# Antibody Fv variants modelled against a Fis family transcriptional regulator

The target was a Fis family transcriptional regulator.

Target sequence: MKALGKREMGRLERELVACLTDACETAKAEIVGFSWLTHRLDPEDFPGSLRITWVFEQEADKAAAVAGDAKARMLALTCQALDHAGIQLDHPAWHVRYDSEEACARVHGGDWGKRLQGH

Starting Fv, numbered sequentially along each chain: VH: QVQLVQSGAEVKKPGSSVKVSCKASGGNFPEIFSSWVRQAPGQGLEYLGEVFPDSGYTNYNKKFKGRVTITADKSTSTAYMELSSLRSEDTAVYYCARDFPLGSPGGVFMAYWGQGTMVTVSS VL: DVVMTQSPLSLPVTLGQPASISCRSSQSLLSSNGKYYLNWFQQRPGQSPRRLIYKVSNRDSGVPDRFSGSGSGTDFTLKISRVEAEDVGVYYCMQGTKDLDTFGQGTKLEIK

All structures and binding effects described here were inferred by computation, not observed in experiments.

## 1. Heavy positions 33 and 103

Heavy p.Phe33Ile/p.Gly103Met was predicted to improve binding over the start and became the working design. In CDR-H1, Phe33 had rested against target Glu13, Arg14 and Val17, whereas isoleucine kept only Val17. In CDR-H3, methionine lost the backbone hydrogen bond from Gly103 to target Lys28. The pose shifted, bringing heavy Pro30 against target Trp36 and Leu116, and heavy Ile32 against Val17. This repacking may have outweighed the losses, although neither mutation could be credited alone.

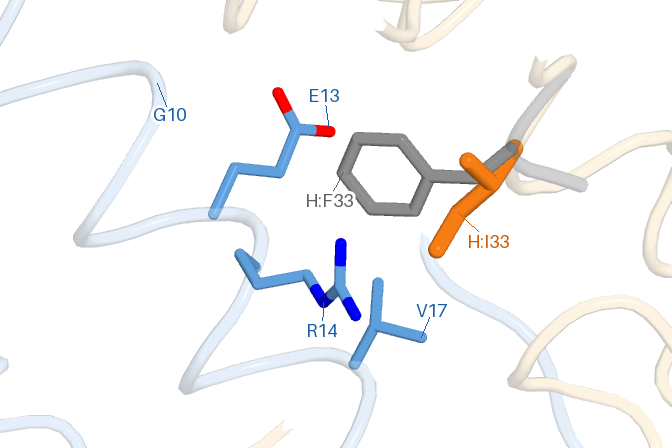
Heavy p.Phe33Ile, with the old side chain in gray, the new in orange, and target Gly10, Glu13, Arg14 and Val17 in blue. Dashes in these pictures mark polar contacts in a single prediction; the description keeps to bonds found in a majority of the models.

## 2. Heavy positions 50 and 52

With heavy p.Glu50Tyr/p.Phe52Leu, predicted binding was much weaker, and the variant was discarded. Tyr50 still touched target Arg14 but could not replace the glutamate's salt bridge, while Leu52 fell short of target Val17. Lost charge pairing and poorer hydrophobic coverage by CDR-H2 were both plausible causes.

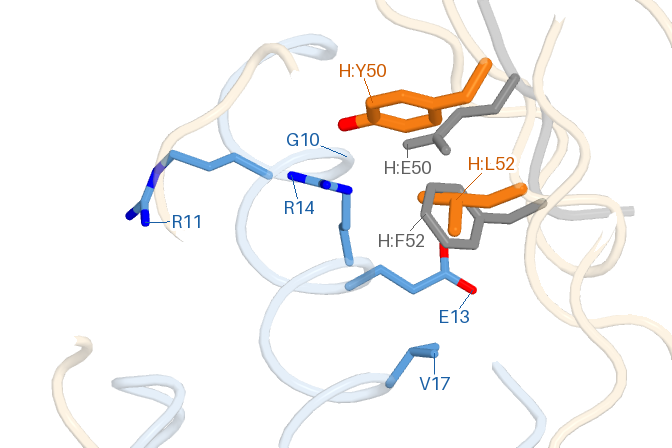
Heavy p.Glu50Tyr/p.Phe52Leu beside target Gly10, Arg11, Glu13, Arg14 and Val17.

## 3. Heavy position 55 and light position 54

Heavy p.Ser55Val/light p.Tyr54His was expected to reduce affinity sharply and was rejected. Heavy Ser55 had hydrogen-bonded to target Glu13 and contacted Leu41, whereas light Tyr54, in the framework, only grazed target Glu25. Valine lacks the hydroxyl for that bond, but the variant could not be placed reliably, leaving its contacts unknown.

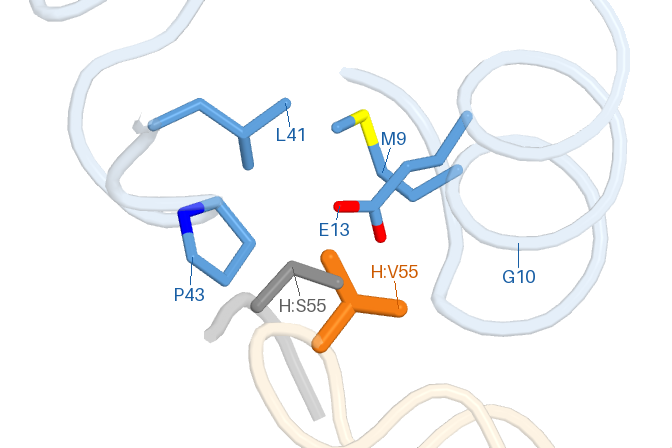
Heavy p.Ser55Val near target Glu13, Leu41 and Pro43.

## 4. Light positions 37 and 54

Light p.Tyr37Val/p.Tyr54His was predicted to be neutral and was not retained. Tyr37 in CDR-L1 had lain against target Ala18 and hydrogen-bonded to Asp22; neither new residue held a stable contact. Because His54 was tolerated here, heavy Val55 was the likelier cause of the preceding result.

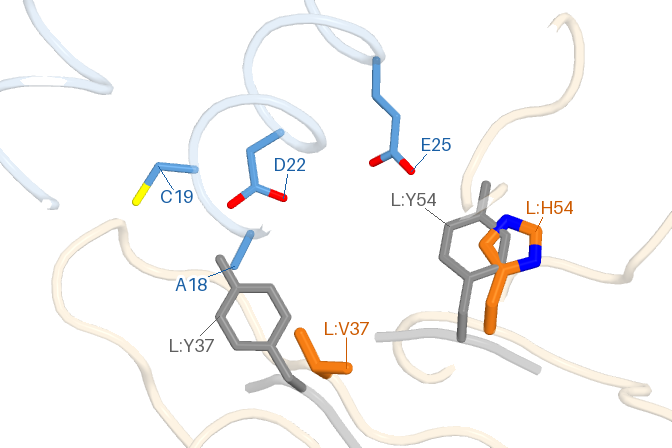
Light p.Tyr37Val/p.Tyr54His with target Ala18, Cys19, Asp22 and Glu25.

## 5. Heavy position 57

Predicted affinity was higher with heavy p.Tyr57Leu, which entered the working design. The CDR-H2 tyrosine had contacted target Met9, Leu41 and Pro43. Leucine gave up Leu41 and added Lys6, Gly10 and Glu13 on the target helix. An aliphatic side chain may have fitted between helix and loop more easily than a rigid ring.

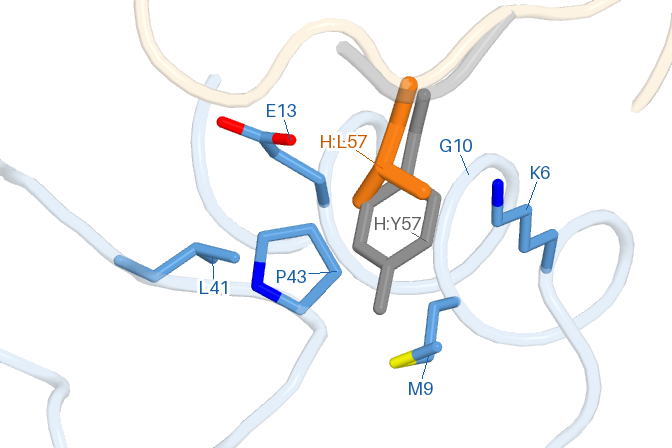
Heavy p.Tyr57Leu among target Lys6, Met9, Gly10, Glu13, Leu41 and Pro43.

## 6. Light positions 37 and 101

Light p.Tyr37Phe/p.Asp101Met left predicted binding essentially unchanged and was set aside. Phe37 stayed against target Ala18 without the hydrogen bond to Asp22. In CDR-L3, Met101 replaced a salt bridge to target Arg14 with a marginal contact. Heavy Glu50 also paired with that arginine, perhaps making the second acid dispensable.

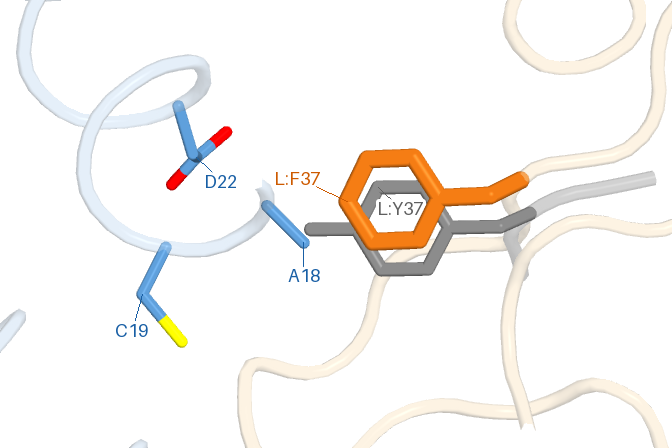
Light p.Tyr37Phe beside target Ala18, Cys19 and Asp22.

## 7. Heavy positions 59 and 109

Heavy p.Asn59Gln/p.Phe109Tyr was predicted to impair binding and was dropped. Asn59 had hydrogen-bonded to the backbone of target Gly10 and Arg11, which the longer glutamine merely touched. Position 109 went from no persistent contact to brushing target Ala18 and Thr21. The lost bonds offered the simpler explanation, though the mutations were not separated.

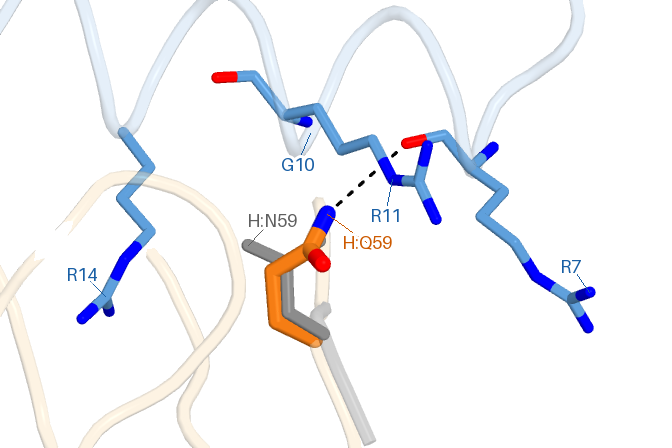
Heavy p.Asn59Gln with target Arg7, Gly10, Arg11 and Arg14.

## 8. Heavy positions 29 and 103

Heavy p.Phe29Lys/p.Met103Gly was expected to enhance affinity, and both mutations were carried forward. Phe29 in CDR-H1 had only skimmed target Trp36 and Glu101, whereas lysine lay against the tryptophan and formed a salt bridge with the glutamate. Restoring heavy Gly103 recovered the backbone hydrogen bond to target Lys28. Either change, or both, could have supplied the gain.

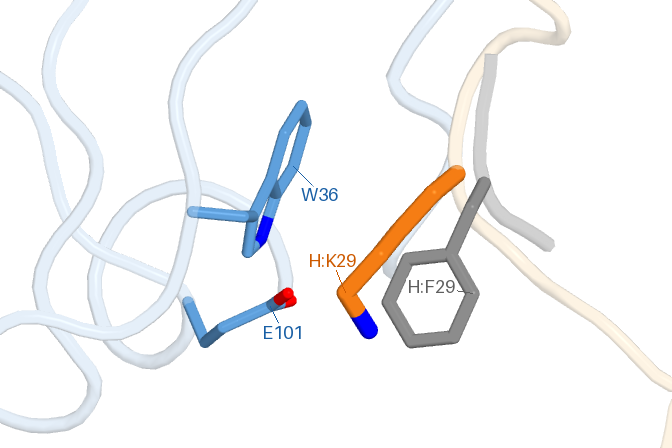
Heavy p.Phe29Lys beside target Trp36 and Glu101.

## 9. Heavy positions 30 and 52

Heavy p.Pro30Ser/p.Phe52Val was predicted to be strongly deleterious, so the working design stood. Serine lost the proline's packing against target Trp36 and Leu116. Phe52 had spanned target Gly10, Glu13, Arg14 and Val17, but valine reached only Glu13. The variant probably loosened two patches at once.

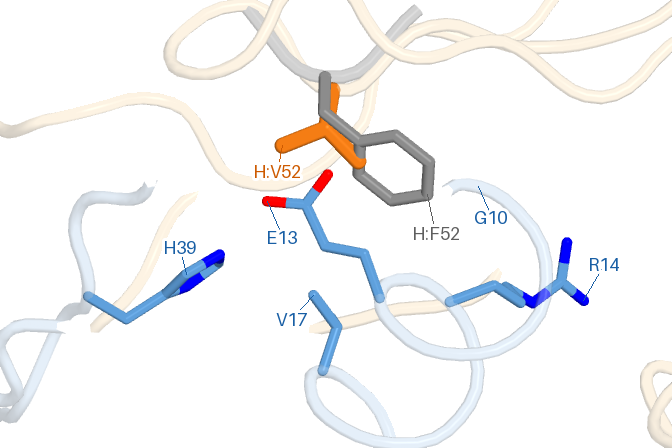
Heavy p.Phe52Val with target Gly10, Glu13, Arg14, Val17 and His39.

## 10. Heavy position 57

Predicted affinity was about the same with heavy p.Leu57Met, and leucine was kept. Methionine preserved contact with target Met9 and Pro43 but not Lys6 or Gly10. This suggested that leucine's advantage over tyrosine owed more to its aliphatic character than to those additional contacts.

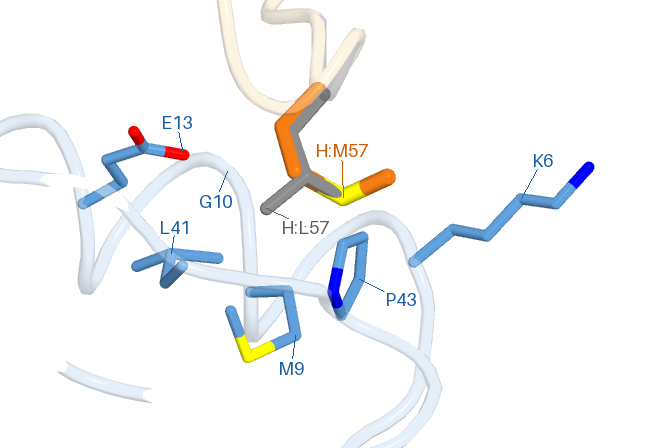
Heavy p.Leu57Met near target Lys6, Met9, Gly10 and Pro43.

## 11. Light position 96

Light p.Gly96Val had no appreciable effect on predicted binding and was not adopted. Glycine and valine alike made only glancing contact with target Arg14 from CDR-L3. Some contacts from other residues to target Arg11 and Arg14 disappeared without evident cost.

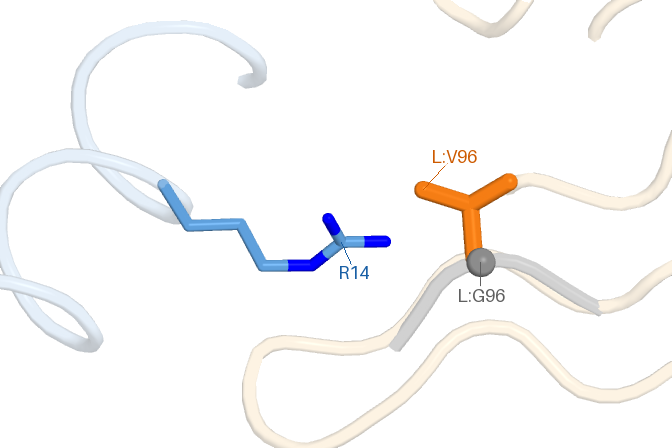
Light p.Gly96Val beside target Arg14.

## 12. Heavy position 107 and light position 96

Heavy p.Gly107Met/light p.Gly96Lys was predicted to be neutral, leaving the working design unchanged. Both glycines had scarcely met the target. Heavy Met107 packed against target Thr21 and hydrogen-bonded to it through its own backbone, while light Lys96 pressed a positive charge against target Arg14. Repulsion may have offset the added contacts, or neither may have mattered much.

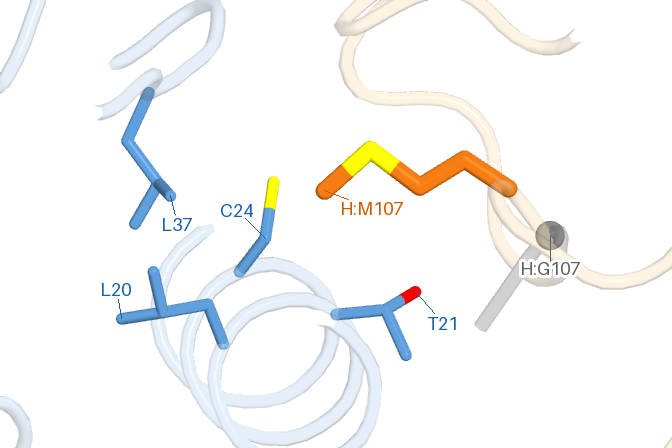
Heavy p.Gly107Met among target Leu20, Thr21, Cys24 and Leu37.

## 13. Heavy position 106 and light position 37

With heavy p.Gly106His/light p.Tyr37Asn, expected affinity remained similar, and neither mutation was kept. Heavy His106 lost the glycine's backbone hydrogen bond to target Glu25, and light Asn37 disengaged from target Ala18 and Asp22. New contacts elsewhere, including heavy Phe109 against target Thr21, may have compensated.

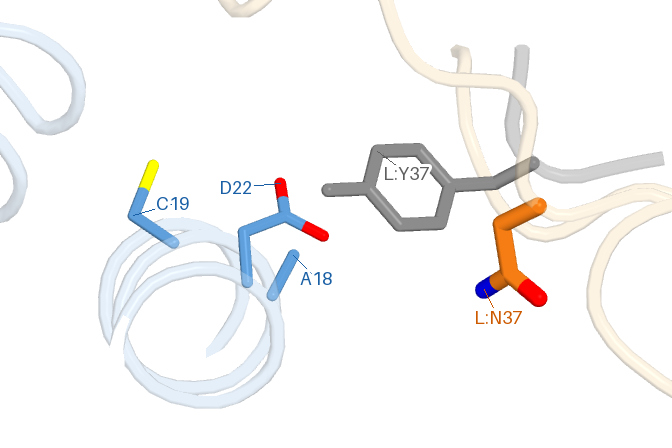
Light p.Tyr37Asn with target Ala18, Cys19 and Asp22.

## 14. Heavy positions 52 and 54

Predicted affinity was far lower for heavy p.Phe52Ser/p.Asp54Ala, which was rejected. Ser52 hydrogen-bonded to target Glu13 but surrendered the ring's broad packing along the helix. Ala54 lost the aspartate's salt bridge to target Arg40 and its hydrogen bond to the Leu41 backbone. The new polar contact apparently could not make up for these losses.

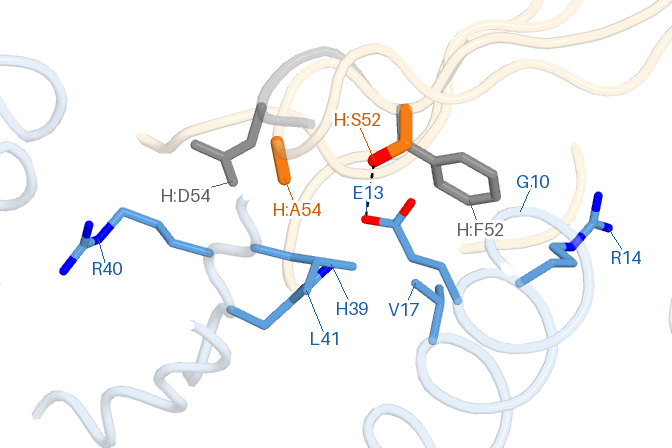
Heavy p.Phe52Ser/p.Asp54Ala near target Glu13, Arg14, Val17, Arg40 and Leu41.

## The final design and the target's preferences

Variant 8 was the best overall, with much stronger predicted binding than the start and a confidently modelled interface. It carried heavy p.Phe29Lys/p.Phe33Ile/p.Tyr57Leu.

Final sequence: VH: QVQLVQSGAEVKKPGSSVKVSCKASGGNKPEIISSWVRQAPGQGLEYLGEVFPDSGLTNYNKKFKGRVTITADKSTSTAYMELSSLRSEDTAVYYCARDFPLGSPGGVFMAYWGQGTMVTVSS VL: DVVMTQSPLSLPVTLGQPASISCRSSQSLLSSNGKYYLNWFQQRPGQSPRRLIYKVSNRDSGVPDRFSGSGSGTDFTLKISRVEAEDVGVYYCMQGTKDLDTFGQGTKLEIK

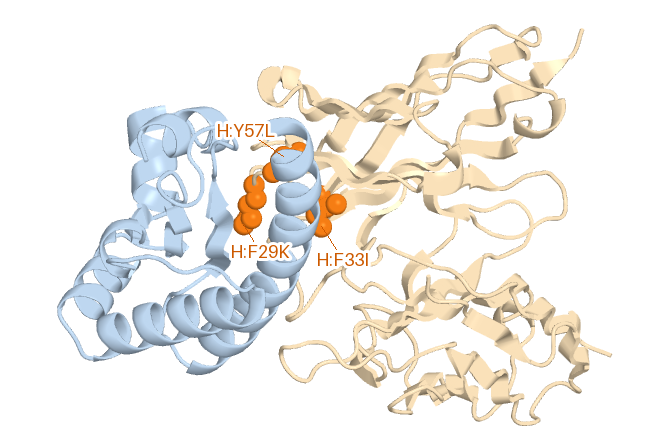
The final complex, with the target in pale blue, the binder in pale orange and side chains that differ from the start as orange spheres.

The predictions favored a heavy CDR-H2 that combined packing with precise polar contacts. Aromatic Phe52 covered the target helix, acidic Glu50 and Asp54 paired with target Arg14 and Arg40, and short polar Ser55 and Asn59 bonded to target Glu13 and the helix backbone. Heavy position 57 preferred an aliphatic residue near target Met9 and Pro43, the only gain traced to a single mutation. Paired changes also supported heavy Lys29 and Pro30 at target Trp36, heavy Ile33 at target Val17, and heavy Gly103 at target Lys28.

Light positions 37, 96 and 101 and heavy positions 106 and 107 tolerated the replacements tried, without predicted benefit. The changes to avoid, although each was tested alongside another, were shrinking heavy Phe52, removing the acids on either side of it, and replacing heavy Pro30, Ser55 or Asn59 with residues unable to keep their contacts.